The surface covered by this antibody Fv had an exposed aromatic patch on a β-sheet, bordered by charged loops and a hairpin with an acidic tip and basic flanks. It belonged to a cold-shock domain (CSD) protein from Nitrobacteraceae. All structures and binding effects described here were computed, and none were measured.

Target sequence: MYTGTLVKYLDKRGFGFIAIGAGTDDDRAFFVHISELQKAGVDIPRVGEEFLFDVAEREDGKTRAINLRAL

Starting Fv: VH: EVQLQQSGPELVQPGASVKISCKTSGYTFTNFMVHWVKQSHGKSLEWIGGIMPKNGRTSYKQSFKDKATLTVDKSSSTAYMELNSLTSEDSAVYYCATGPLRYWGQGTLVTVSA VL: DILLTQSPAILSVSPGERVSFSCRASQSVDVDLHWFQQRINGSPRLLIEYVNLLRSGIPSRFSGSGSGTDFTLTINSVESEDIADYYCQQDDSLPWTFGSGTKLEIK

The predicted pose of the binder on its target:
Amino acid sequence: MYTGTLVKYLDKRGFGFIAIGAGTDDDRAFFVHISELQKAGVDIPRVGEEFLFDVAEREDGKTRAINLRAL
Amino acid sequence: EVQLQQSGPELVQPGASVKISCKTSGYTFTNFMVHWVKQSHGKSLEWIGGIMPKNGRTSYKQSFKDKATLTVDKSSSTAYMELNSLTSEDSAVYYCATGPLRYWGQGTLVTVSA
Amino acid sequence: DILLTQSPAILSVSPGERVSFSCRASQSVDVDLHWFQQRINGSPRLLIEYVNLLRSGIPSRFSGSGSGTDFTLTINSVESEDIADYYCQQDDSLPWTFGSGTKLEIK
């Protein structure tokens, strides 16, 4: 379970990125689909919103933010 | 600053093996797979596979499954690729990359000579 | 395997011209299409991720567009430092694949 901030959201594309650890050794951004944001009760995503989330990892190591909860 | 520093060029005989290192710094090594990419002279880039340092899990392109072996040493934040049973077709520049392909090593030239 | 076809193989333009690079995928890669620059003797450099998201530090003269199977990289006004090979890459599905590349030359 991670805590991160929505740093980018592409309205017309229905996805964005949640970042953790900005400016630290753990600085990472994770792809998030609008459906995960909607499950967390966020219909209109805004940059700067904070979430608790899990990371799902594919066999090739690609990651997505899942199981979001708004903070 | 994220850096991936690869070992130097290799001149090897057919049938031999070579082990290329990729020492990482500037990020948390266990957070990202290290990927390896082949570029033969005058040709495009070809993904070989990747390894997750946290648990050693690997993924390979099928054509490299019996050619390449990926390992990591977490204590030194270093990834390795071993190429076995070398032939002239293995002569190429080999890159490591991470994040997943945001940061690249400088490349390691492998030359297989008769 | 998803084939990425880049055309043309060579683009030759004058400084200041607008240039576009084509990448076509053999099946949809959704938004998982990325663009790389490789200068002579250099490593690949990620320019654009997810079709149109410019990486930090990349000049704004670079842009991307497209969706599904048909993608374009554009340099609005070519500079001499842009002389390089350009590759598209997909990571929608395994194995990850790169396009054949387009070489940019300055007349």
């Amino acid at each position: 379970m991670y805590t991160g901030t929505l740093v980018k959201y592409l309205d017309k594309r229905g996805f964005g990125f949640i970042a953790i650890g900005a400016g630290t050794d753990d600085d990472r951004a994770f792809f998030v689909h609008i459906s995960e944001l909607q499950k967390a009760g966020v219909d209109i995503p805004r940059v700067g919103e904070e979430f608790l989330f899990d990371v799902a990892e594919r066999e090739d190591g690609k990651t997505r933010a899942i199981n979001l909860r708004a903070l | 600053e994220v850096q991936l520093q690869q070992s130097g060029p290799e001149l090897v005989q057919p049938g031999a093996s070579v082990k290329i290192s990729c020492k990482t710094s500037g990020y948390t090594f266990t957070n990202f797979m290290v990927h390896w990419v082949k570029q033969s002279h005058g040709k495009s880039l070809e993904w070989i596979g990747g390894i997750m340092p946290k648990n050693g899990r690997t993924s390979y392109k099928q054509s490299f499954k019996d050619k390449a072996t990926l390992t990591v040493d977490k204590s030194s934040s270093t990834a390795y690729m071993e190429l076995n049973s070398l032939t002239s077709e293995d002569s190429a520049v080999y890159y490591c990359a991470t994040g997943p392909l945001r940061y690249w090593g400088q490349g390691t030239l492998v030359t297989v000579s008769a | 395997d998803i084939l990425l076809t880049q055309s043309p193989a060579i683009l030759s333009v004058s400084p200041g011209e607008r240039v576009s690079f084509s990448c076509r995928a053999s099946q949809s890669v959704d938004v998982d299409l990325h663009w790389f620059q490789q200068r002579i003797n250099g490593s690949p450099r990620l320019l654009i991720e997810y079709v149109n998201l410019l990486r930090s530090g990349i000049p704004s003269r670079f842009s991307g567009s497209g969706s599904g199977t048909d993608f374009t990289l554009t340099i609005n006004s070519v500079e001499s430092e842009d002389i390089a090979d350009y590759y598209c890459q997909q990571d929608d599905s395994l194995p990850w694949t790169f396009g054949s590349g387009t070489k940019l030359e300055i007349k």

Numbering is sequential along each chain, not by an antibody scheme, and residues without a heavy-chain or light-chain label are the target's. In the starting model, light-chain V31, Y50 and L53 covered the aromatic patch of F15, F17 and F31. The hairpin, E57 to K62, lay between the two antibody chains, while heavy-chain CDR1 reached D26 and R28. This design was the first running best.

The first step, heavy-chain F32->W + light-chain D91->Y, was expected to hurt binding. The phenylalanine had rested against R28, and the aspartate had formed a salt bridge with K62. Tyrosine cannot supply that charge, a plausible cost, but the complex could not be modelled reliably enough to show new contacts.

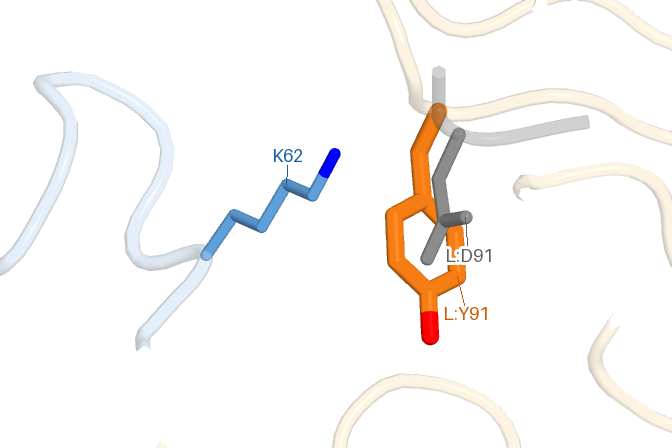
Light-chain D91->Y beside K62, with the old side chain in gray, the new one in orange and the target in blue. The close-ups each come from a single predicted structure, whose polar contacts are dashed; the text follows the consensus of the predictions, so the two can differ.

Heavy-chain M52->L + light-chain D92->E was also expected to hurt. The methionine had only grazed E57, and the aspartate had hydrogen-bonded to R58 through its backbone, which glutamate could in principle do too. With no trustworthy pose for the variant, the cost of these conservative swaps went unexplained.

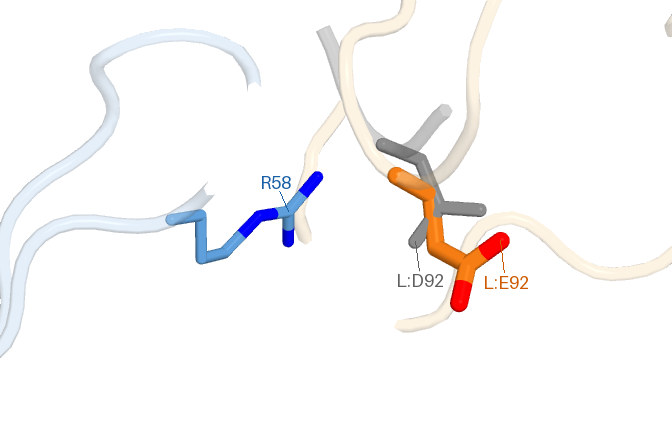
Light-chain D92->E, shown with the target's R58.

Next came heavy-chain S59->Y + light-chain D91->Q, and the expectation was that it would hurt. The serine had lain against E59, where a tyrosine ring might be crowded. Glutamine, though polar, lacks the charge that had paired with K62. Either could have mattered, but the variant's placement was too uncertain to tell.

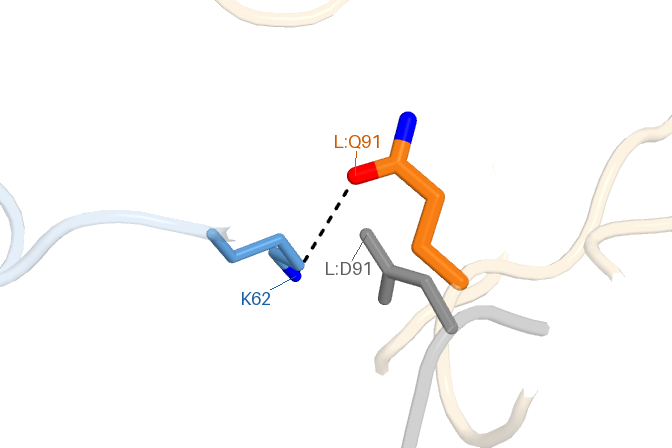
Light-chain D91->Q next to the target's K62.

Light-chain N52->D + light-chain D92->E was expected to make little difference, so the starting design remained the running best. The first swap gave up a hydrogen bond to R13. The second traded the backbone bond to R58 for glancing contact with R58 and K62. Neither bond therefore seemed essential.

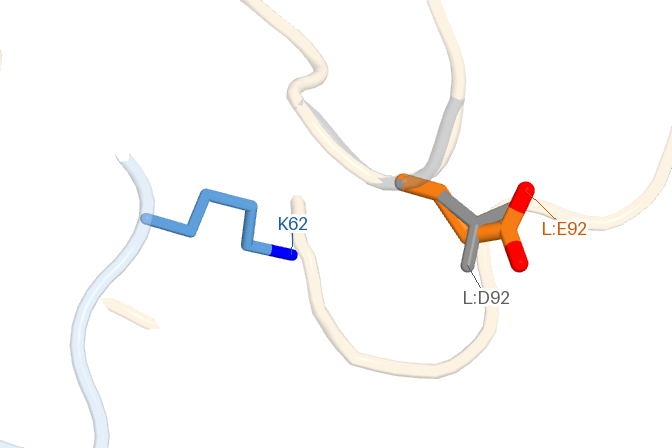
Light-chain D92->E near the target's K62, with the old binder laid onto the new pose.

Heavy-chain F32->Q + light-chain L94->T was expected to help, and became the running best. Glutamine only brushed R28, where phenylalanine had packed. In CDR3, leucine had touched E59 and D60, whereas threonine kept just D60, and nearby light-chain W96 lost its packing against K62. Since contact shrank, the benefit may have come from placing polar groups beside charged residues that prefer to stay solvated. Neither swap could be credited alone.

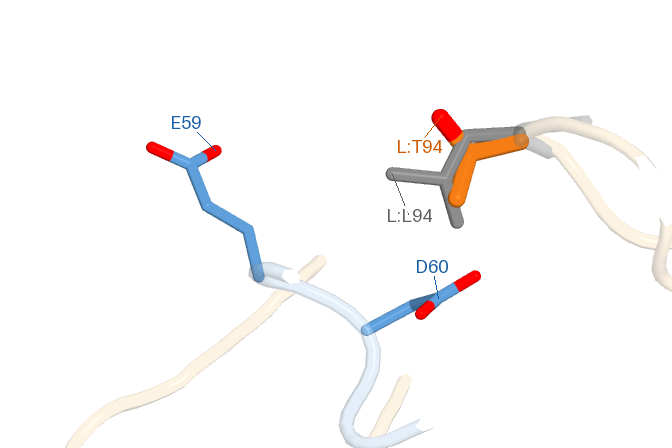
Light-chain L94->T with the target's E59 and D60.

On that background, light-chain D32->S + light-chain T94->L was expected to hurt badly. Serine removed a carboxylate that had paired with K62, and leucine replaced the threonine resting on D60. No dependable pose emerged. Because the starting design had accommodated that leucine, the lost salt bridge was the likelier cause.

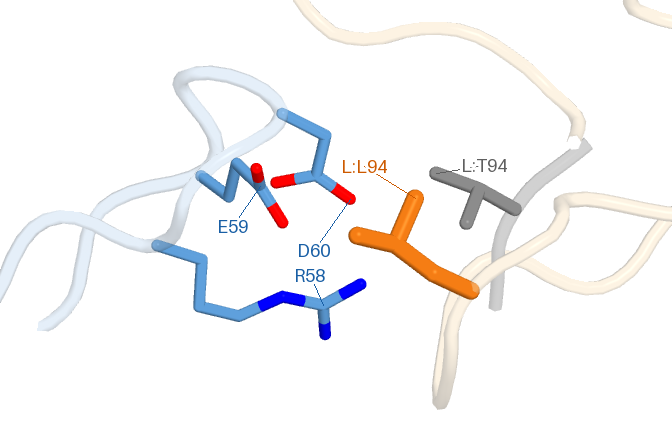
Light-chain T94->L alongside the target's R58, E59 and D60.

For heavy-chain G56->D + heavy-chain R57->K, the expected effect was neutral, and the pair was not kept. Neither the glycine nor its replacement made lasting contact. The arginine had formed a salt bridge with E57, leaned on E59 and bonded to its backbone, and lysine did none of this. That edge of the interface apparently contributed little.

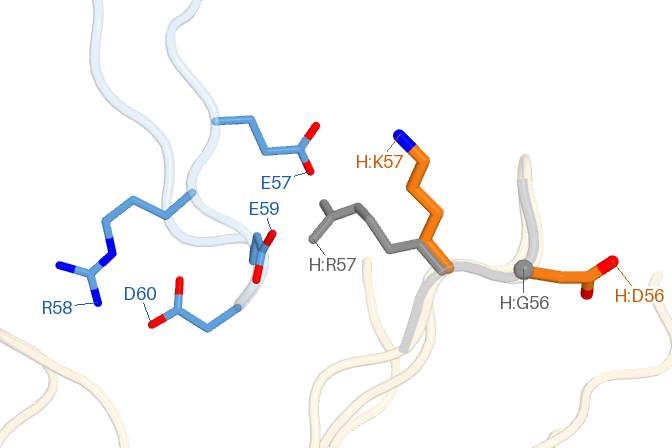
Heavy-chain G56->D + heavy-chain R57->K by the target's E57, R58, E59 and D60.

Light-chain D32->T + light-chain D91->T was expected to hurt severely. Both aspartates had formed salt bridges with K62, and the variant could not be placed with confidence. Hydroxyl groups cannot balance a lysine's charge, so the binder had probably lost the acidic site that held K62.

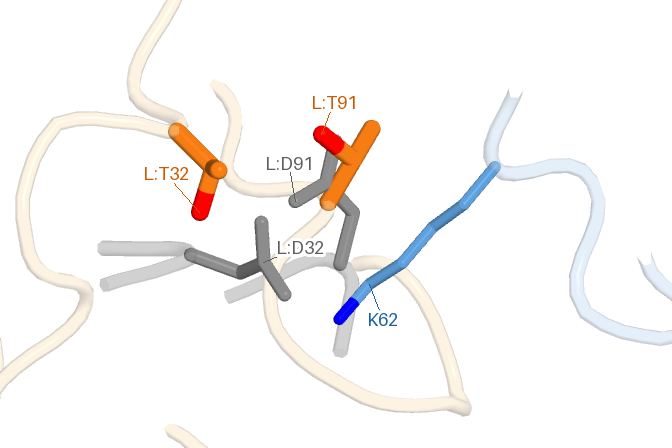
Light-chain D32->T + light-chain D91->T around the target's K62.

The following step, heavy-chain M33->S + light-chain R55->K, was expected to help and was carried forward. Methionine had pressed against D60 and G61, which serine merely skimmed. Heavy-chain M52 now packed against G61 and heavy-chain S59 against D60, while heavy-chain R57 let go of E59. A smaller side chain may have let the hairpin tip settle against heavy-chain CDR2. The light-chain position made no steady contact before or after, though an indirect contribution could not be excluded.

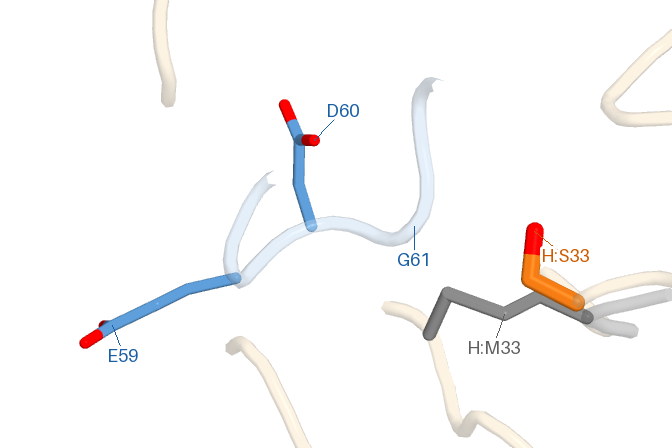
Heavy-chain M33->S facing the target's E59, D60 and G61.

Light-chain N52->D + light-chain T94->L was expected to hurt. The asparagine had by now only grazed R13; aspartate found a salt bridge with K8, and leucine stayed on D60. The whole binder shifted, however, gaining hydrogen bonds to D27 and the D25 backbone while light-chain Y50 left F15 and F31 and heavy-chain S59 left D60. The new polar contacts seemed a poor exchange for that packing.

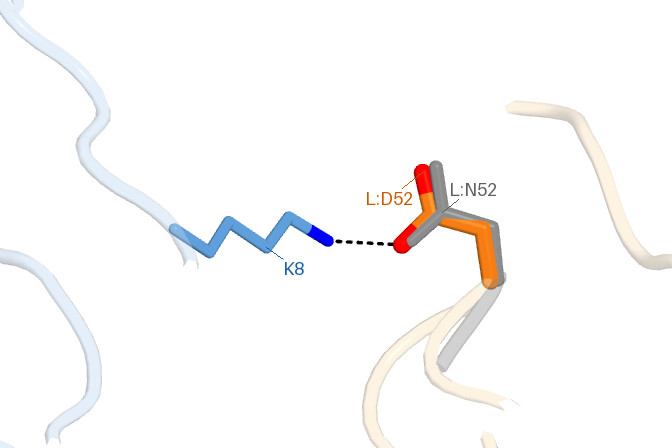
Light-chain N52->D and the target's K8, with the old binder superposed on the new pose.

Restoring two original residues, heavy-chain S33->M + light-chain T94->L, was likewise expected to hurt. Methionine regained D60 and G61, and leucine took over threonine's contact with D60. The pose moved again, adding salt bridges to D27 and R13, but heavy-chain M52 and S59 lost their packing on the hairpin tip and light-chain V31 came off F31. This fitted a preference for small residues around the tip, without separating the two positions.

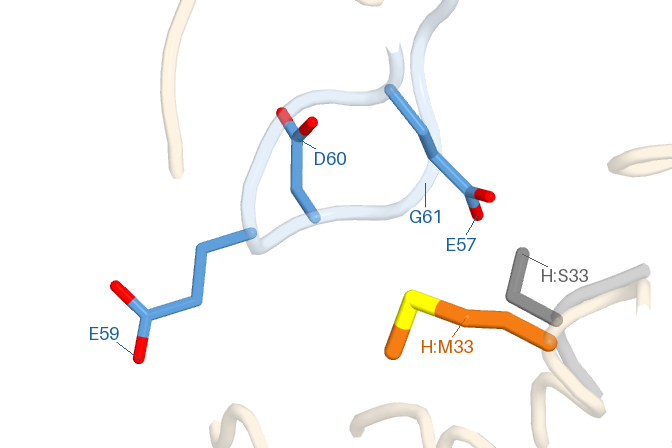
Heavy-chain S33->M with the target's E57, E59, D60 and G61, the old binder overlaid on the new pose.

With heavy-chain Q32->W + light-chain Y50->W, the change was expected to hurt. The heavy-chain swap exchanged a faint contact with R28 for one with D26. The light-chain tyrosine had spanned F15, F17 and F31, but tryptophan reached only F17. Although heavy-chain M52 picked up E59, the larger light-chain ring appeared to fit the aromatic patch less well.

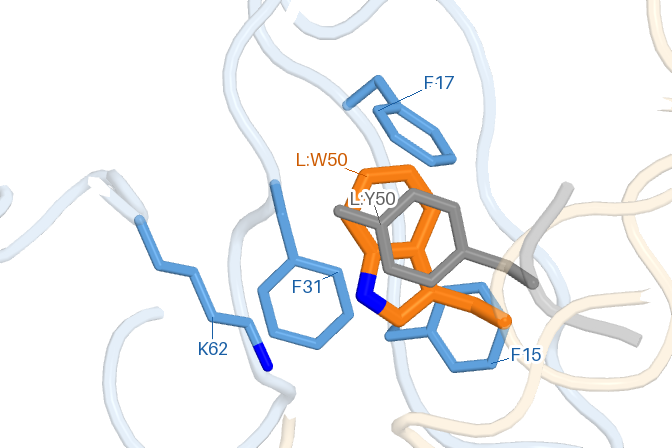
Light-chain Y50->W among the target's F15, F17, F31 and K62.

Heavy-chain N31->D + light-chain D32->Y was expected to hurt a great deal. The asparagine had hydrogen-bonded to D26 and lain against R28; aspartate held neither, perhaps repelled by D25 and D26. The new tyrosine packed against F31 at the price of a K62 salt bridge. Fresh hydrogen bonds, from heavy-chain H35 to the D60 backbone and light-chain Y50 to K62, evidently did not compensate.

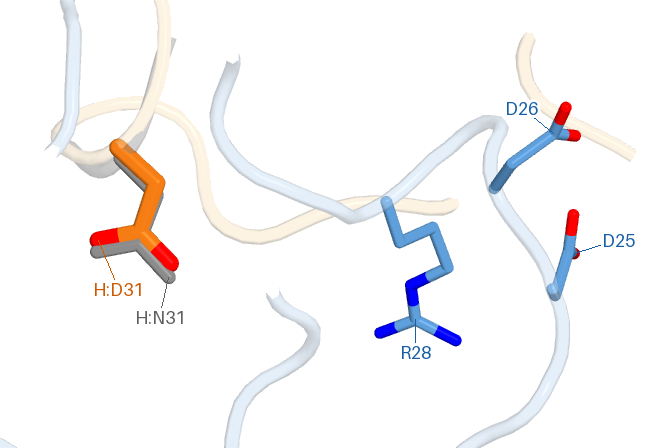
Heavy-chain N31->D near the target's D25, D26 and R28.

Light-chain N52->V + light-chain S93->G was expected to help, and took over as the running best. Valine packed against R13, which asparagine had hardly reached, plausibly using the arginine's aliphatic stem. Glycine, like serine, scarcely touched R58, but neighbouring light-chain T94 switched from packing against D60 to hydrogen-bonding with it, possibly through added backbone freedom. Either change could have supplied the gain.

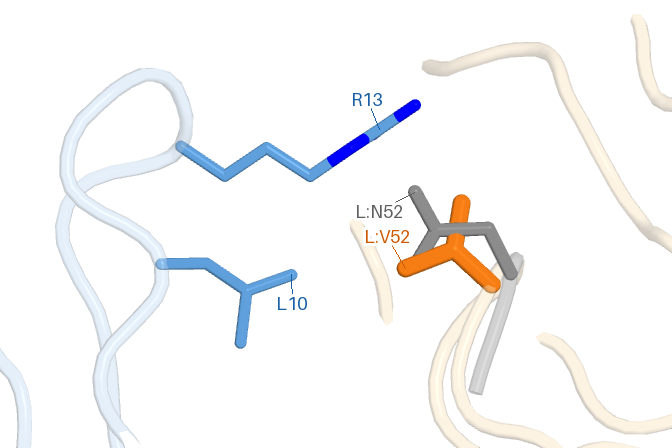
Light-chain N52->V beside the target's L10 and R13.

Light-chain V31->L + light-chain V52->P was expected to hurt. Leucine retained F15 and F31, and proline retained R13, so the contacts offered no explanation. Extra bulk or a constrained CDR2 backbone remained a guess.

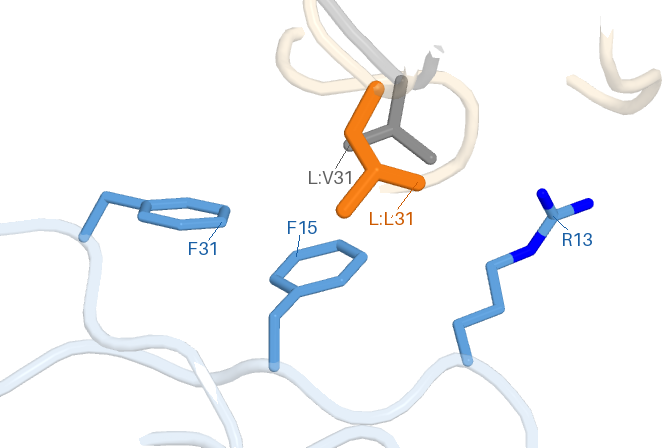
Light-chain V31->L with the target's R13, F15 and F31.

The best design overall carried heavy-chain F32->Q + M33->S and light-chain N52->V + R55->K + S93->G + L94->T. Together these swaps were expected to help greatly relative to the start, although confidence in the modelled interface was only moderate.

Final Fv: VH: EVQLQQSGPELVQPGASVKISCKTSGYTFTNQSVHWVKQSHGKSLEWIGGIMPKNGRTSYKQSFKDKATLTVDKSSSTAYMELNSLTSEDSAVYYCATGPLRYWGQGTLVTVSA VL: DILLTQSPAILSVSPGERVSFSCRASQSVDVDLHWFQQRINGSPRLLIEYVVLLKSGIPSRFSGSGSGTDFTLTINSVESEDIADYYCQQDDGTPWTFGSGTKLEIK

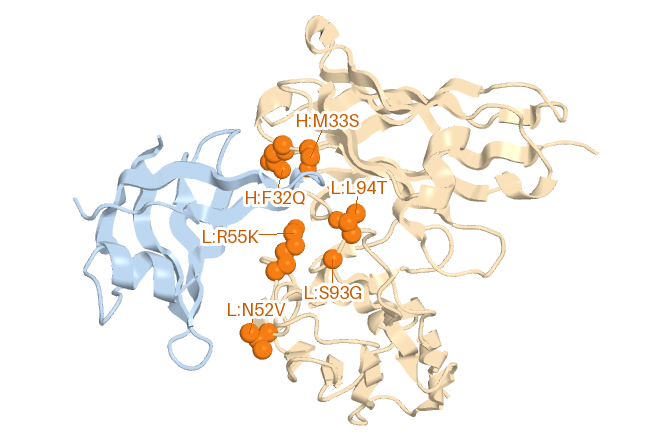
The whole final complex, with the target in pale blue, the binder in pale orange and side chains that differ from the start as orange spheres.

The predictions favored a binder that met K62 with carboxylates and covered the aromatic patch with well-fitted nonpolar surface. That meant keeping light-chain D32 and D91 for the lysine, and light-chain V31, Y50 and L53 over F15, F17 and F31. Around D60 and G61 they favored small polar residues, heavy-chain S33 and light-chain T94, supported by heavy-chain M52 and S59 and light-chain W96. At the margins they favored neutral amides at heavy-chain positions 31 and 32, near D26 and R28, and light-chain V52 against R13. Since swaps always came in pairs, each preference was an inference. The changes to avoid, by these predictions, were removing the acids around K62, crowding the hairpin tip with large hydrophobic residues, and trading aromatic packing for peripheral salt bridges.